Designing an antibody Fv against the RelE toxin

The surface our binder covers is a patchwork of strands, loops and helices, crowded with arginines and interrupted by a few nonpolar side chains and aspartates. It belongs to RelE from Actinomycetota, the mRNA-degrading endonuclease of the RelBE toxin-antitoxin system.

Here is the target: MTEGEPYELVLTPPATRALRDKLPEPVAVAVIEFLTTALIGNPQRVGKALRDDLAGIWSARRGTYRVLYRINEAQREVVVLRIEHRRDVYRPF

And here is the Fv we start from: VH: EVQLVQSGAEVKKPGSSVKVSCKASGYTFTDDVIHWVRQAPGQGLEWIGEIDFLFGLTNYNQKFKDRATLTVDKSTSTAYMELSSLRSEDTAVYYCAREGEDRNLYEYLDIWGQGTLVTVSS VL: DIQMTQSPSSVSASVGDRVTITCKASQGIIKALAWYQQKPGKSPKLLIYAGNNLYSGVPSRFSDSGSGTDFTLTISSLQPEDFATYFCQQSYSDPWTFGGGTKVEIK

Predicted starting complex, target first:
């Protein structure tokens, strides 16, 4: 197992827009730090695998905000899909 | 054992304010969301609002937004609810509760404080 | 605001009876509903969340059904410790709202 190397971080356009335009500034700062440190270090440990209609997606918490992502083990990357307030995350993708 | 421990009962006069505390016991708040809910004697439950412990961001029931203030103290793992301009109909038990979330991202209140009776009388 | 209408307001029942409690949302909430039990002088306790998921330590005699607007809590065989007030609560939209409660009493 290649446990020591960090994952590559991939931001989708919705995730990029959230960080730039939609999140409160202190949330955006904290999320950027989380994405570039803890998330790429161990994405399975810092979040939880979702179930049912959301199977294949992972969720990590930052207060009332959620980072939704996929883990691509074949290419060793974490693809950040959405960063939203938790009230918004169970709406359709 | 994980618990939420609230401050003791309060007797207040109309027009005054009350501040209720809610402290984590058996663990430390880090990124929790704490909700506040009240129950007037013999009545149902009414949601006041929520606060995230990480950022201090709040969301209020519009009914209370002009009078309620939710805050947190990270160093003590304590959440606070202050209600101002008290009147007799604010007499209630005030609860704090921790938000839980399932693997489908549905939310619920899994741990409740013991409640704080606030009595408003002249 | 999403109004939660709960019925009946009270029910008298005996140990061993099947008890059903209904909760109706004023608009669709998918499965964003939880049920709580409250005994006199105590804080509410979570029973069921998000479509028949029993919270830890809750007996299997408790179940719920429904989706969208109409939900039912069922106690299949009432036990002495089940005499309490039951509340539904939606978490779909702010403000979070509760049903008016159903008091289950000894007949």
């Amino acid at each position: 197992m290649t446990e020591g190397e960090p994952y590559e971080l991939v931001l989708t356009p919705p995730a990029t827009r959230a960080l730039r335009d939609k999140l409160p500034e202190p949330v955006a700062v904290a999320v950027i730090e989380f994405l570039t440190t803890a998330l790429i270090g161990n994405p399975q440990r810092v979040g939880k695998a979702l179930r049912d209609d959301l199977a294949g997606i992972w969720s990590a918490r930052r207060g009332t905000y959620r980072v939704l992502y996929r883990i691509n083990e074949a290419q060793r990357e974490v693809v950040v899909l959405r960063i939203e307030h938790r009230r918004d995350v169970y709406r359709p993708f | 054992e994980v618990q939420l421990v609230q401050s003791g009962a309060e007797v207040k006069k109309p027009g005054s304010s009350v501040k209720v505390s809610c402290k984590a016991s058996g663990y430390t708040f880090t990124d929790d969301v704490i909700h506040w809910v009240r129950q007037a004697p013999g009545q149902g439950l009414e949601w006041i609002g929520e606060i995230d412990f990480l950022f201090g961001l709040t969301n209020y029931n519009q009914k209370f937004k002009d009078r309620a203030t939710l805050t947190v103290d990270k160093s003590t793992s304590t959440a606070y609810m202050e209600l101002s301009s008290l009147r007799s109909e604010d007499t209630a038990v005030y609860y704090c509760a921790r938000e839980g979330e399932d693997r489908n991202l549905y939310e619920y209140l899994d741990i409740w404080g013991q409640g704080t009776l606030v009595t408003v009388s002249s | 605001d999403i109004q939660m209408t709960q019925s009946p307001s009270s029910v008298s029942a005996s140990v061993g009876d099947r008890v059903t409690i209904t909760c109706k949302a004023s608009q669709g909430i998918i499965k964003a509903l939880a049920w709580y039990q409250q005994k006199p002088g105590k804080s509410p306790k979570l029973l069921i969340y998000a479509g028949n998921n029993l919270y830890s330590g809750v007996p299997s005699r408790f179940s719920d059904s429904g989706s969208g607007t109409d939900f039912t809590l069922t106690i299949s065989s009432l036990q002495p410790e089940d005499f309490a007030t039951y509340f539904c609560q939606q978490s779909y939209s702010d403000p979070w709202t509760f049903g008016g409660g159903t008091k289950v009493e000894i007949k």

Binder residues carry the label VH or VL, and numbering runs sequentially along each chain. Nothing here is measured: the structures are predicted, and every effect on binding is computed from them. Each trial modifies the best design so far, which we call the parent sequence.

Trial 1. We begin with VH F55Y + VL S91G, a pair expected to hurt a great deal. In CDR-H2, the phenylalanine rests against target P26, V27, A30, R62 and G63, whereas the tyrosine lets go of P26 and V27, perhaps because a hydroxyl suits that nonpolar patch poorly. In CDR-L3, the glycine loses the serine's backbone hydrogen bond to target Y90. We cannot divide the blame between the two substitutions.

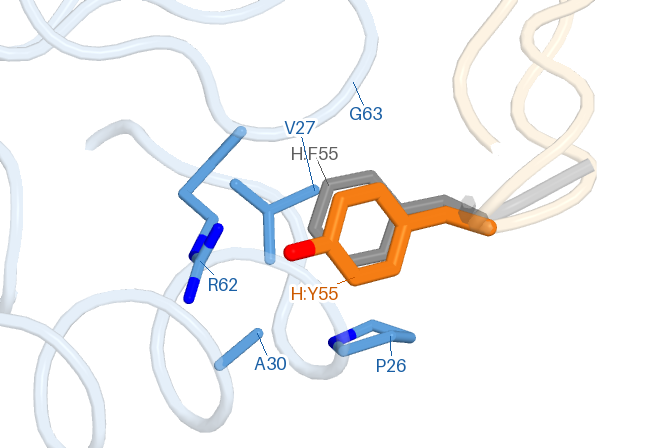
VH F55Y, with the old side chain in gray, the new one in orange, and target P26, V27, A30, R62 and G63 in blue. Dashes in these pictures mark polar contacts in a single prediction; the description keeps to bonds found in a majority of the models.

Trial 2. Next door, VH L54G is expected to hurt. The leucine lies against target R62 and G63, while glycine makes no lasting contact, and VH F55 also slips away from target P26. Removing the side chain probably costs both packing and some of the loop's rigidity.

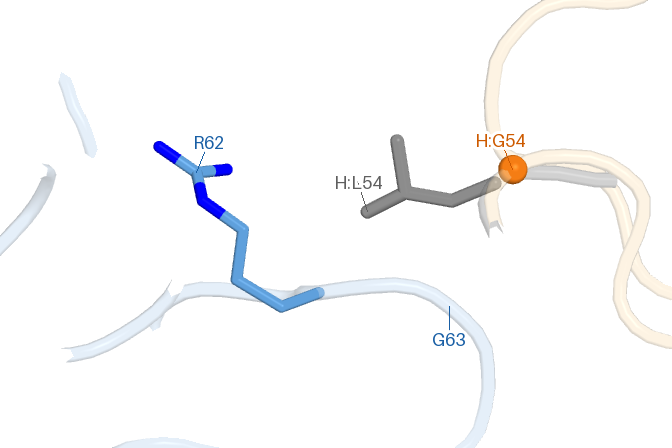
VH L54G beside target R62 and G63.

Trial 3. In CDR-H3 we try VH N104Y, and the prediction is that it hurts. The asparagine touches target D52 and hydrogen-bonds to it. Tyrosine instead leans on target L50 and R51 and bonds to the R51 backbone, while VH E101 loses its hold on target K48. The new contacts apparently do not repay the loss of a compact polar fit.

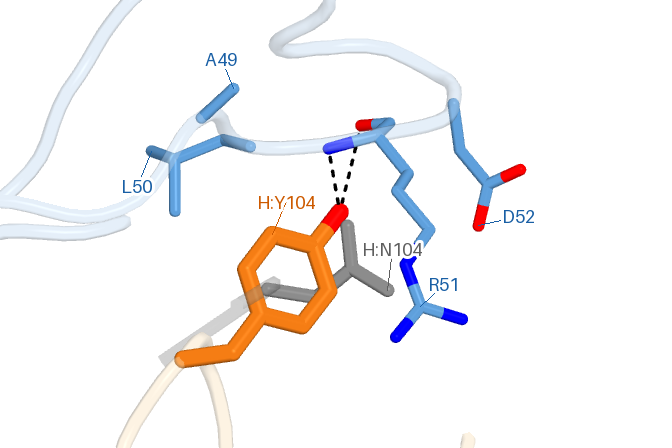
VH N104Y near target A49, L50, R51 and D52, with the old binder laid onto the new pose.

Trial 4. VH V33I, in CDR-H1, is expected to help. Valine touches only target T64, but isoleucine, one carbon larger, also reaches G63 and R86. It likely fills spare room, and even an arginine offers a hydrocarbon stem to pack against. This design becomes the parent sequence.

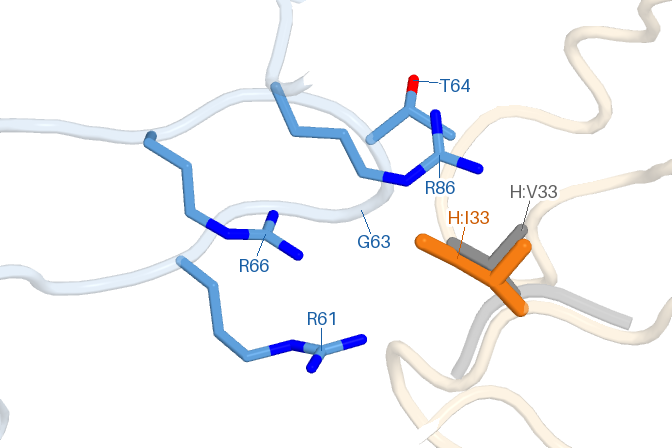
VH V33I among target R61, G63, T64, R66 and R86.

Trial 5. Now comes VH E107T, which we expect to help. This CDR-H3 glutamate forms a salt bridge with target R87, and threonine gives that up for a mere brush with target Y90. Meanwhile, VL D94 settles against R87. The contacts do not readily explain the gain, though the glutamate may be redundant with other binder acids nearby. We carry the threonine forward.

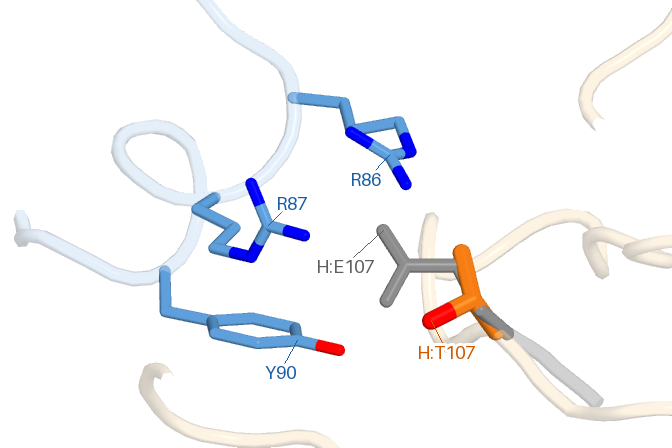
VH E107T with target R86, R87 and Y90.

Trial 6. VL I30T is expected to make little difference. The CDR-L1 isoleucine sits against target Y90, and the smaller, more polar threonine has no consistent contact. That bit of packing seems dispensable, but with nothing gained we keep the parent sequence.

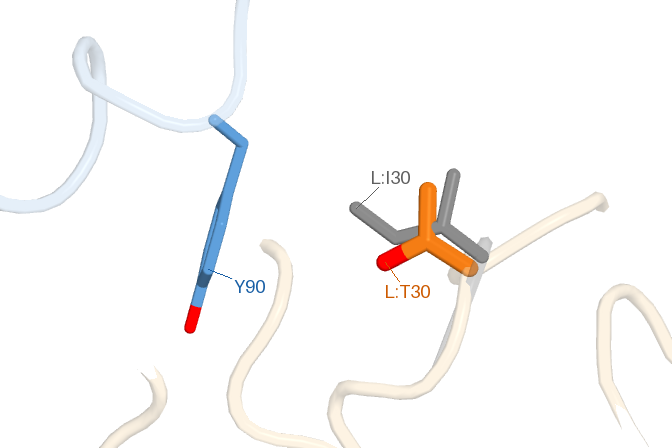
VL I30T next to target Y90.

Trial 7. With VH Y106F we remove a hydroxyl from CDR-H3, and this is expected to hurt. Either ring packs against target Y90, so the direct contact does not explain it. Elsewhere in the loop, VH E101 and D102 lose their bonds to target K48, which suggests the hydroxyl may help position the loop.

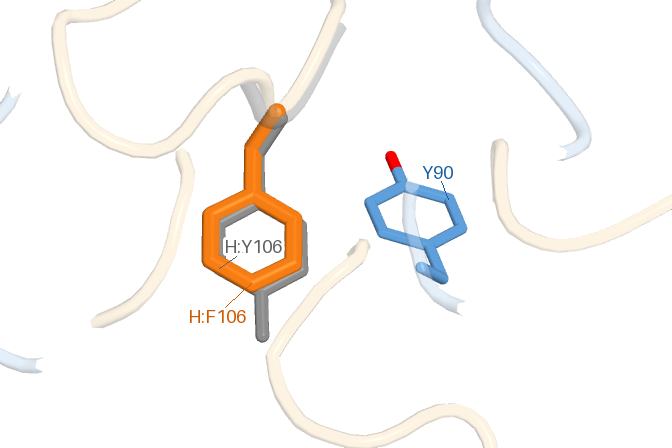
VH Y106F alongside target Y90.

Trial 8. VH I33D is expected to hurt badly. Isoleucine packs against target T64 and R86, while aspartate keeps the T64 contact and forms salt bridges with R66 and R86. That sounds attractive, but a charge entering an interface must shed water, and this one may also crowd the binder's other acids. Those costs plausibly outweigh the new pairing.

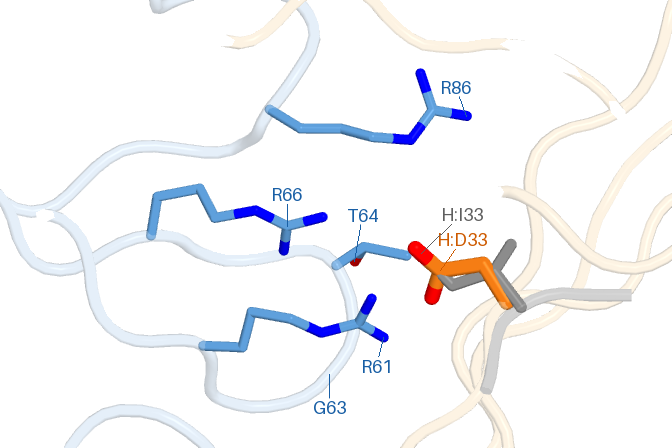
VH I33D amid target R61, G63, T64, R66 and R86.

Trial 9. Back in CDR-H2, VH L54I is expected neither to help nor to hurt. Isoleucine only grazes target R62 and G63, where leucine packs more fully, and VH E101 gains a salt bridge to target R61. Taken with the glycine result, this suggests that having a nonpolar side chain matters more than its exact shape. Leucine stays.

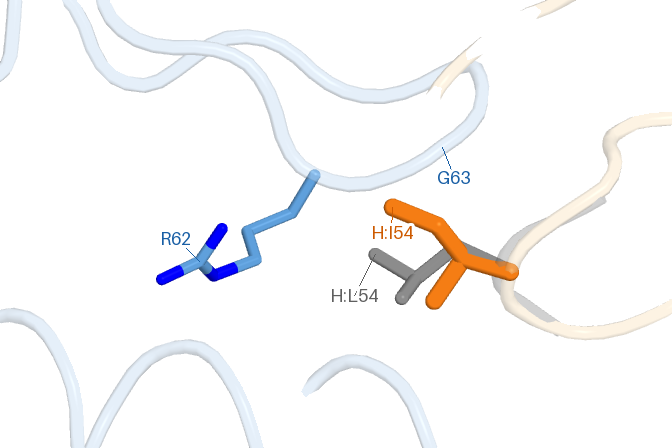
VH L54I beside target R62 and G63.

Trial 10. For VH D102Q, the expectation is that it hurts severely. The aspartate's backbone hydrogen-bonds to target K48, whereas glutamine just skims R51. Around it, VH E101 and R103 lose contact with target K48, and VH N104 loses its hydrogen bond to target D52. Since the original contact uses the backbone, the aspartate side chain probably matters by shaping CDR-H3.

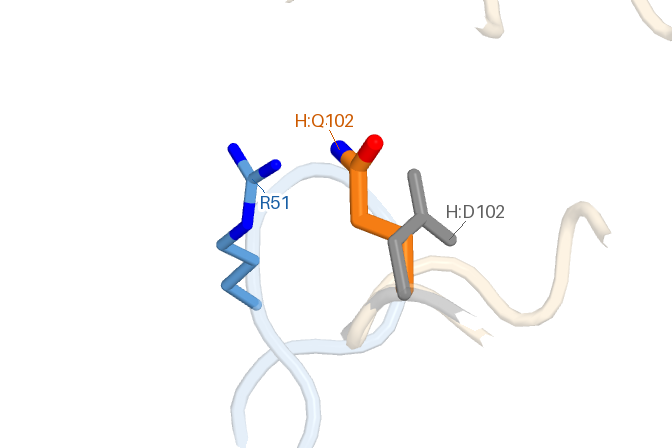
VH D102Q near target R51.

Trial 11. The pair VH R103Y + VL I30G leaves predicted binding about where it is. Tyrosine preserves the arginine's packing against target K48 and R51 and its main-chain hydrogen bond with R51, but drops the bond to the target A49 backbone. The glycine loses touch with target Y90. Both effects could be small, or they could cancel. The parent sequence stands.

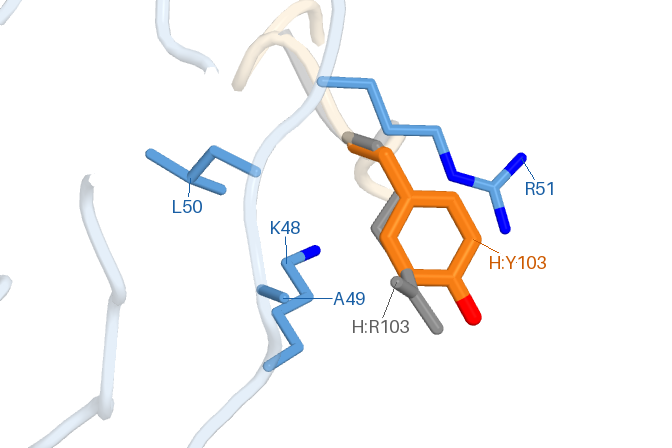
VH R103Y with target K48, A49, L50 and R51.

Trial 12. From VL Y92P, in CDR-L3, we expect no real change. Proline lies against target Y90 as tyrosine does. VL I30 loses its contact with that ring, while VH E101 gains a backbone hydrogen bond to target K48. An aromatic side chain seems unnecessary here, though the proline is not adopted.

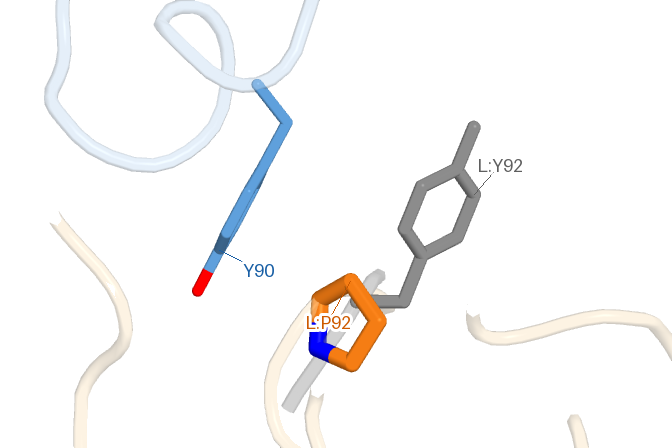
VL Y92P next to target Y90.

Trial 13. The pair VH R103Y + VL P95S is expected to help. The tyrosine again keeps the contacts with target K48 and R51 and gives up A49, while VL position 95 has no stable target contact before or after. Elsewhere, the backbones of VH N104 and VL Y92 gain hydrogen bonds to target Y90 and R91 respectively, and VH L105 reaches target S59, although some VL packing against Y90 goes. Serine may let CDR-L3 relax, and tyrosine removes a positive charge from a basic patch, but neither is tested alone. Both enter the parent sequence.

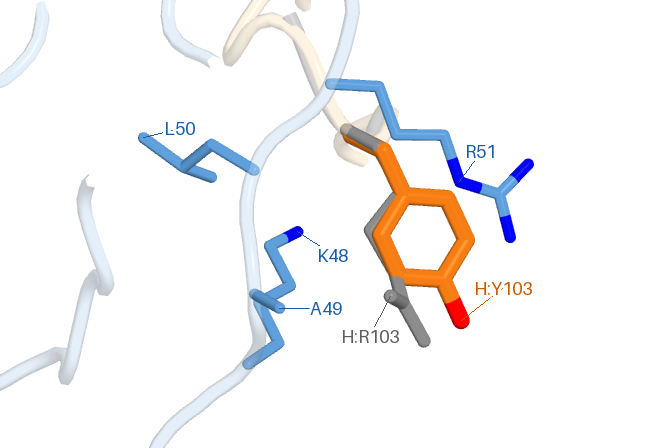
VH R103Y with target K48, A49, L50 and R51.

Trial 14. Together, VH D102Y + VL W96D are expected to hurt. The tyrosine trades the backbone bond to target K48 for hydrogen bonds to S59 and packing against S59 and R66, while its neighbor VH Y103 loses its K48 contact and main-chain bond to R51. In VL, a salt bridge replaces the tryptophan's packing against target R87. A displaced loop, the missing ring, or both could be responsible.

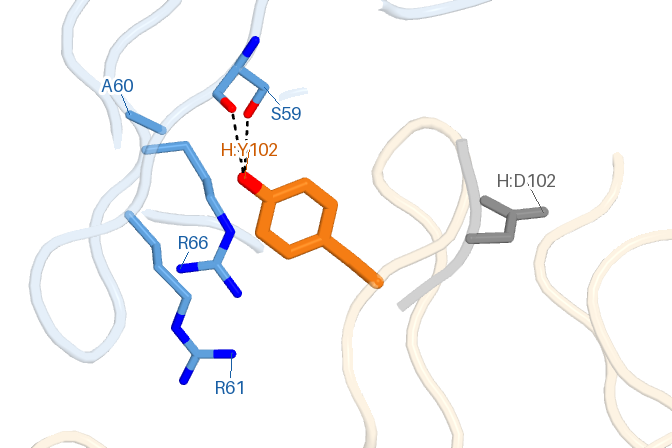
VH D102Y among target S59, A60, R61 and R66.

Trial 15. We return to CDR-H1 with VH F29L + VH I33V, and expect the combination to hurt. Neither residue at VH position 29 steadily touches the target. Valine retains target T64 but no longer reaches R86. That agrees with trial 4, although an indirect effect of the leucine remains possible.

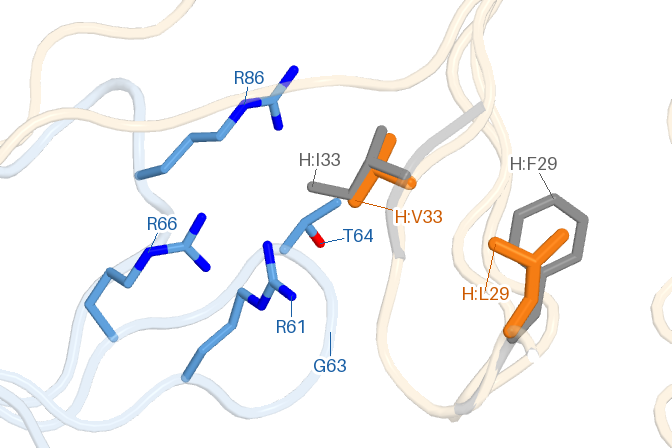
VH I33V and VH F29L, shown with target R61, G63, T64, R66 and R86.

Trial 16. VH I33R is expected to hurt, and by a wide margin. Arginine still packs against target T64 and R86 and adds a hydrogen bond to the G63 backbone, but it brings positive charge close to R66 and R86. Repulsion is the likely cost. Both signs of charge now fare much worse here than isoleucine.

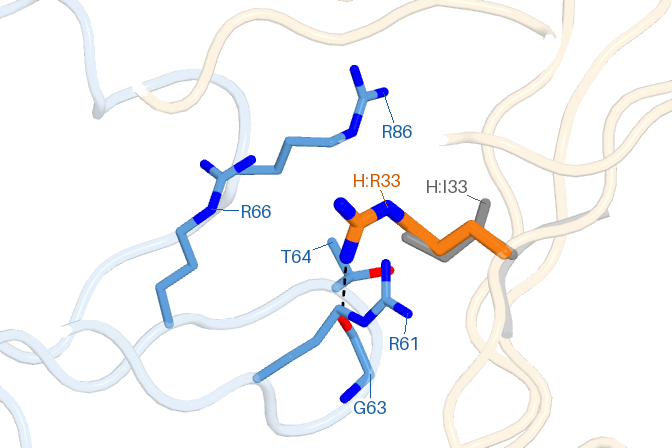
VH I33R amid target R61, G63, T64, R66 and R86.

Trial 17. On the current parent sequence, VH N104Y is expected to hurt greatly. The asparagine hydrogen-bonds to target D52 and, through its backbone, to target Y90. Tyrosine rests against target R51 and D52 but makes neither bond, and VH I33 loses its contact with target R86. As in trial 3, a bulky ring seems a poor replacement for the small amide.

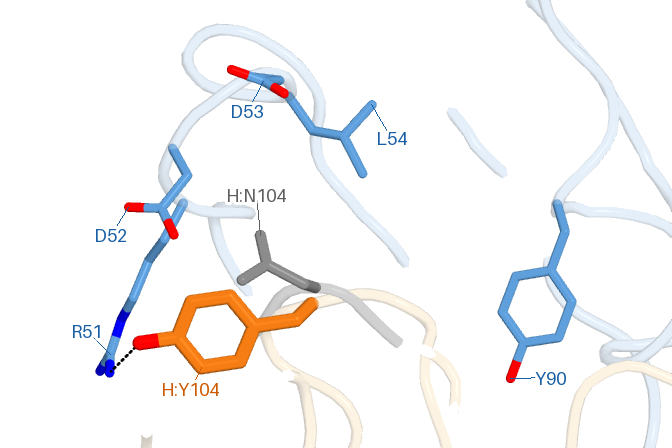
VH N104Y near target R51, D52, D53, L54 and Y90.

The best design is therefore the one from trial 13. It carries VH V33I + VH R103Y + VH E107T + VL P95S, has a confidently modelled interface, and is predicted to bind far better than the starting Fv.

Here is its sequence: VH: EVQLVQSGAEVKKPGSSVKVSCKASGYTFTDDIIHWVRQAPGQGLEWIGEIDFLFGLTNYNQKFKDRATLTVDKSTSTAYMELSSLRSEDTAVYYCAREGEDYNLYTYLDIWGQGTLVTVSS VL: DIQMTQSPSSVSASVGDRVTITCKASQGIIKALAWYQQKPGKSPKLLIYAGNNLYSGVPSRFSDSGSGTDFTLTISSLQPEDFATYFCQQSYSDSWTFGGGTKVEIK

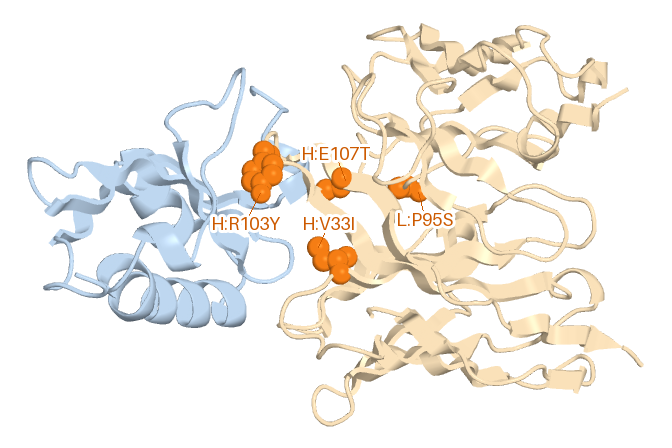
The whole final complex, with the target in pale blue, the binder in pale orange, and the side chains that differ from the start as orange spheres.

So what does this target want? The predictions favor a binder that combines acidic residues with well-fitted uncharged ones. In the final model, VH D31, E50, E99 and E101 pair with the basic patch of target K48, R61, R66, R86 and R87, while VL D94 pairs with target R91 and VL W96 lies against R87. Isoleucine is the preferred residue among those tried at VH position 33, where it meets target T64 and R86. Leucine or isoleucine suits VH position 54, next to VH F55 on the target's V27 and A30 patch.

In CDR-H3, the predictions favor keeping VH D102 by target K48, VH N104 on target D52, and VH Y106, hydroxyl included, against target Y90. They prefer threonine to glutamate at VH position 107, and support VH Y103 with VL S95 as a pair. VL positions 30 and 92 appear more forgiving. What they advise against is charge at VH position 33, glycine at VH position 54, and the larger side chains tried at VH positions 102 and 104. Even on a surface this basic, an extra salt bridge is not enough reason to expect tighter binding.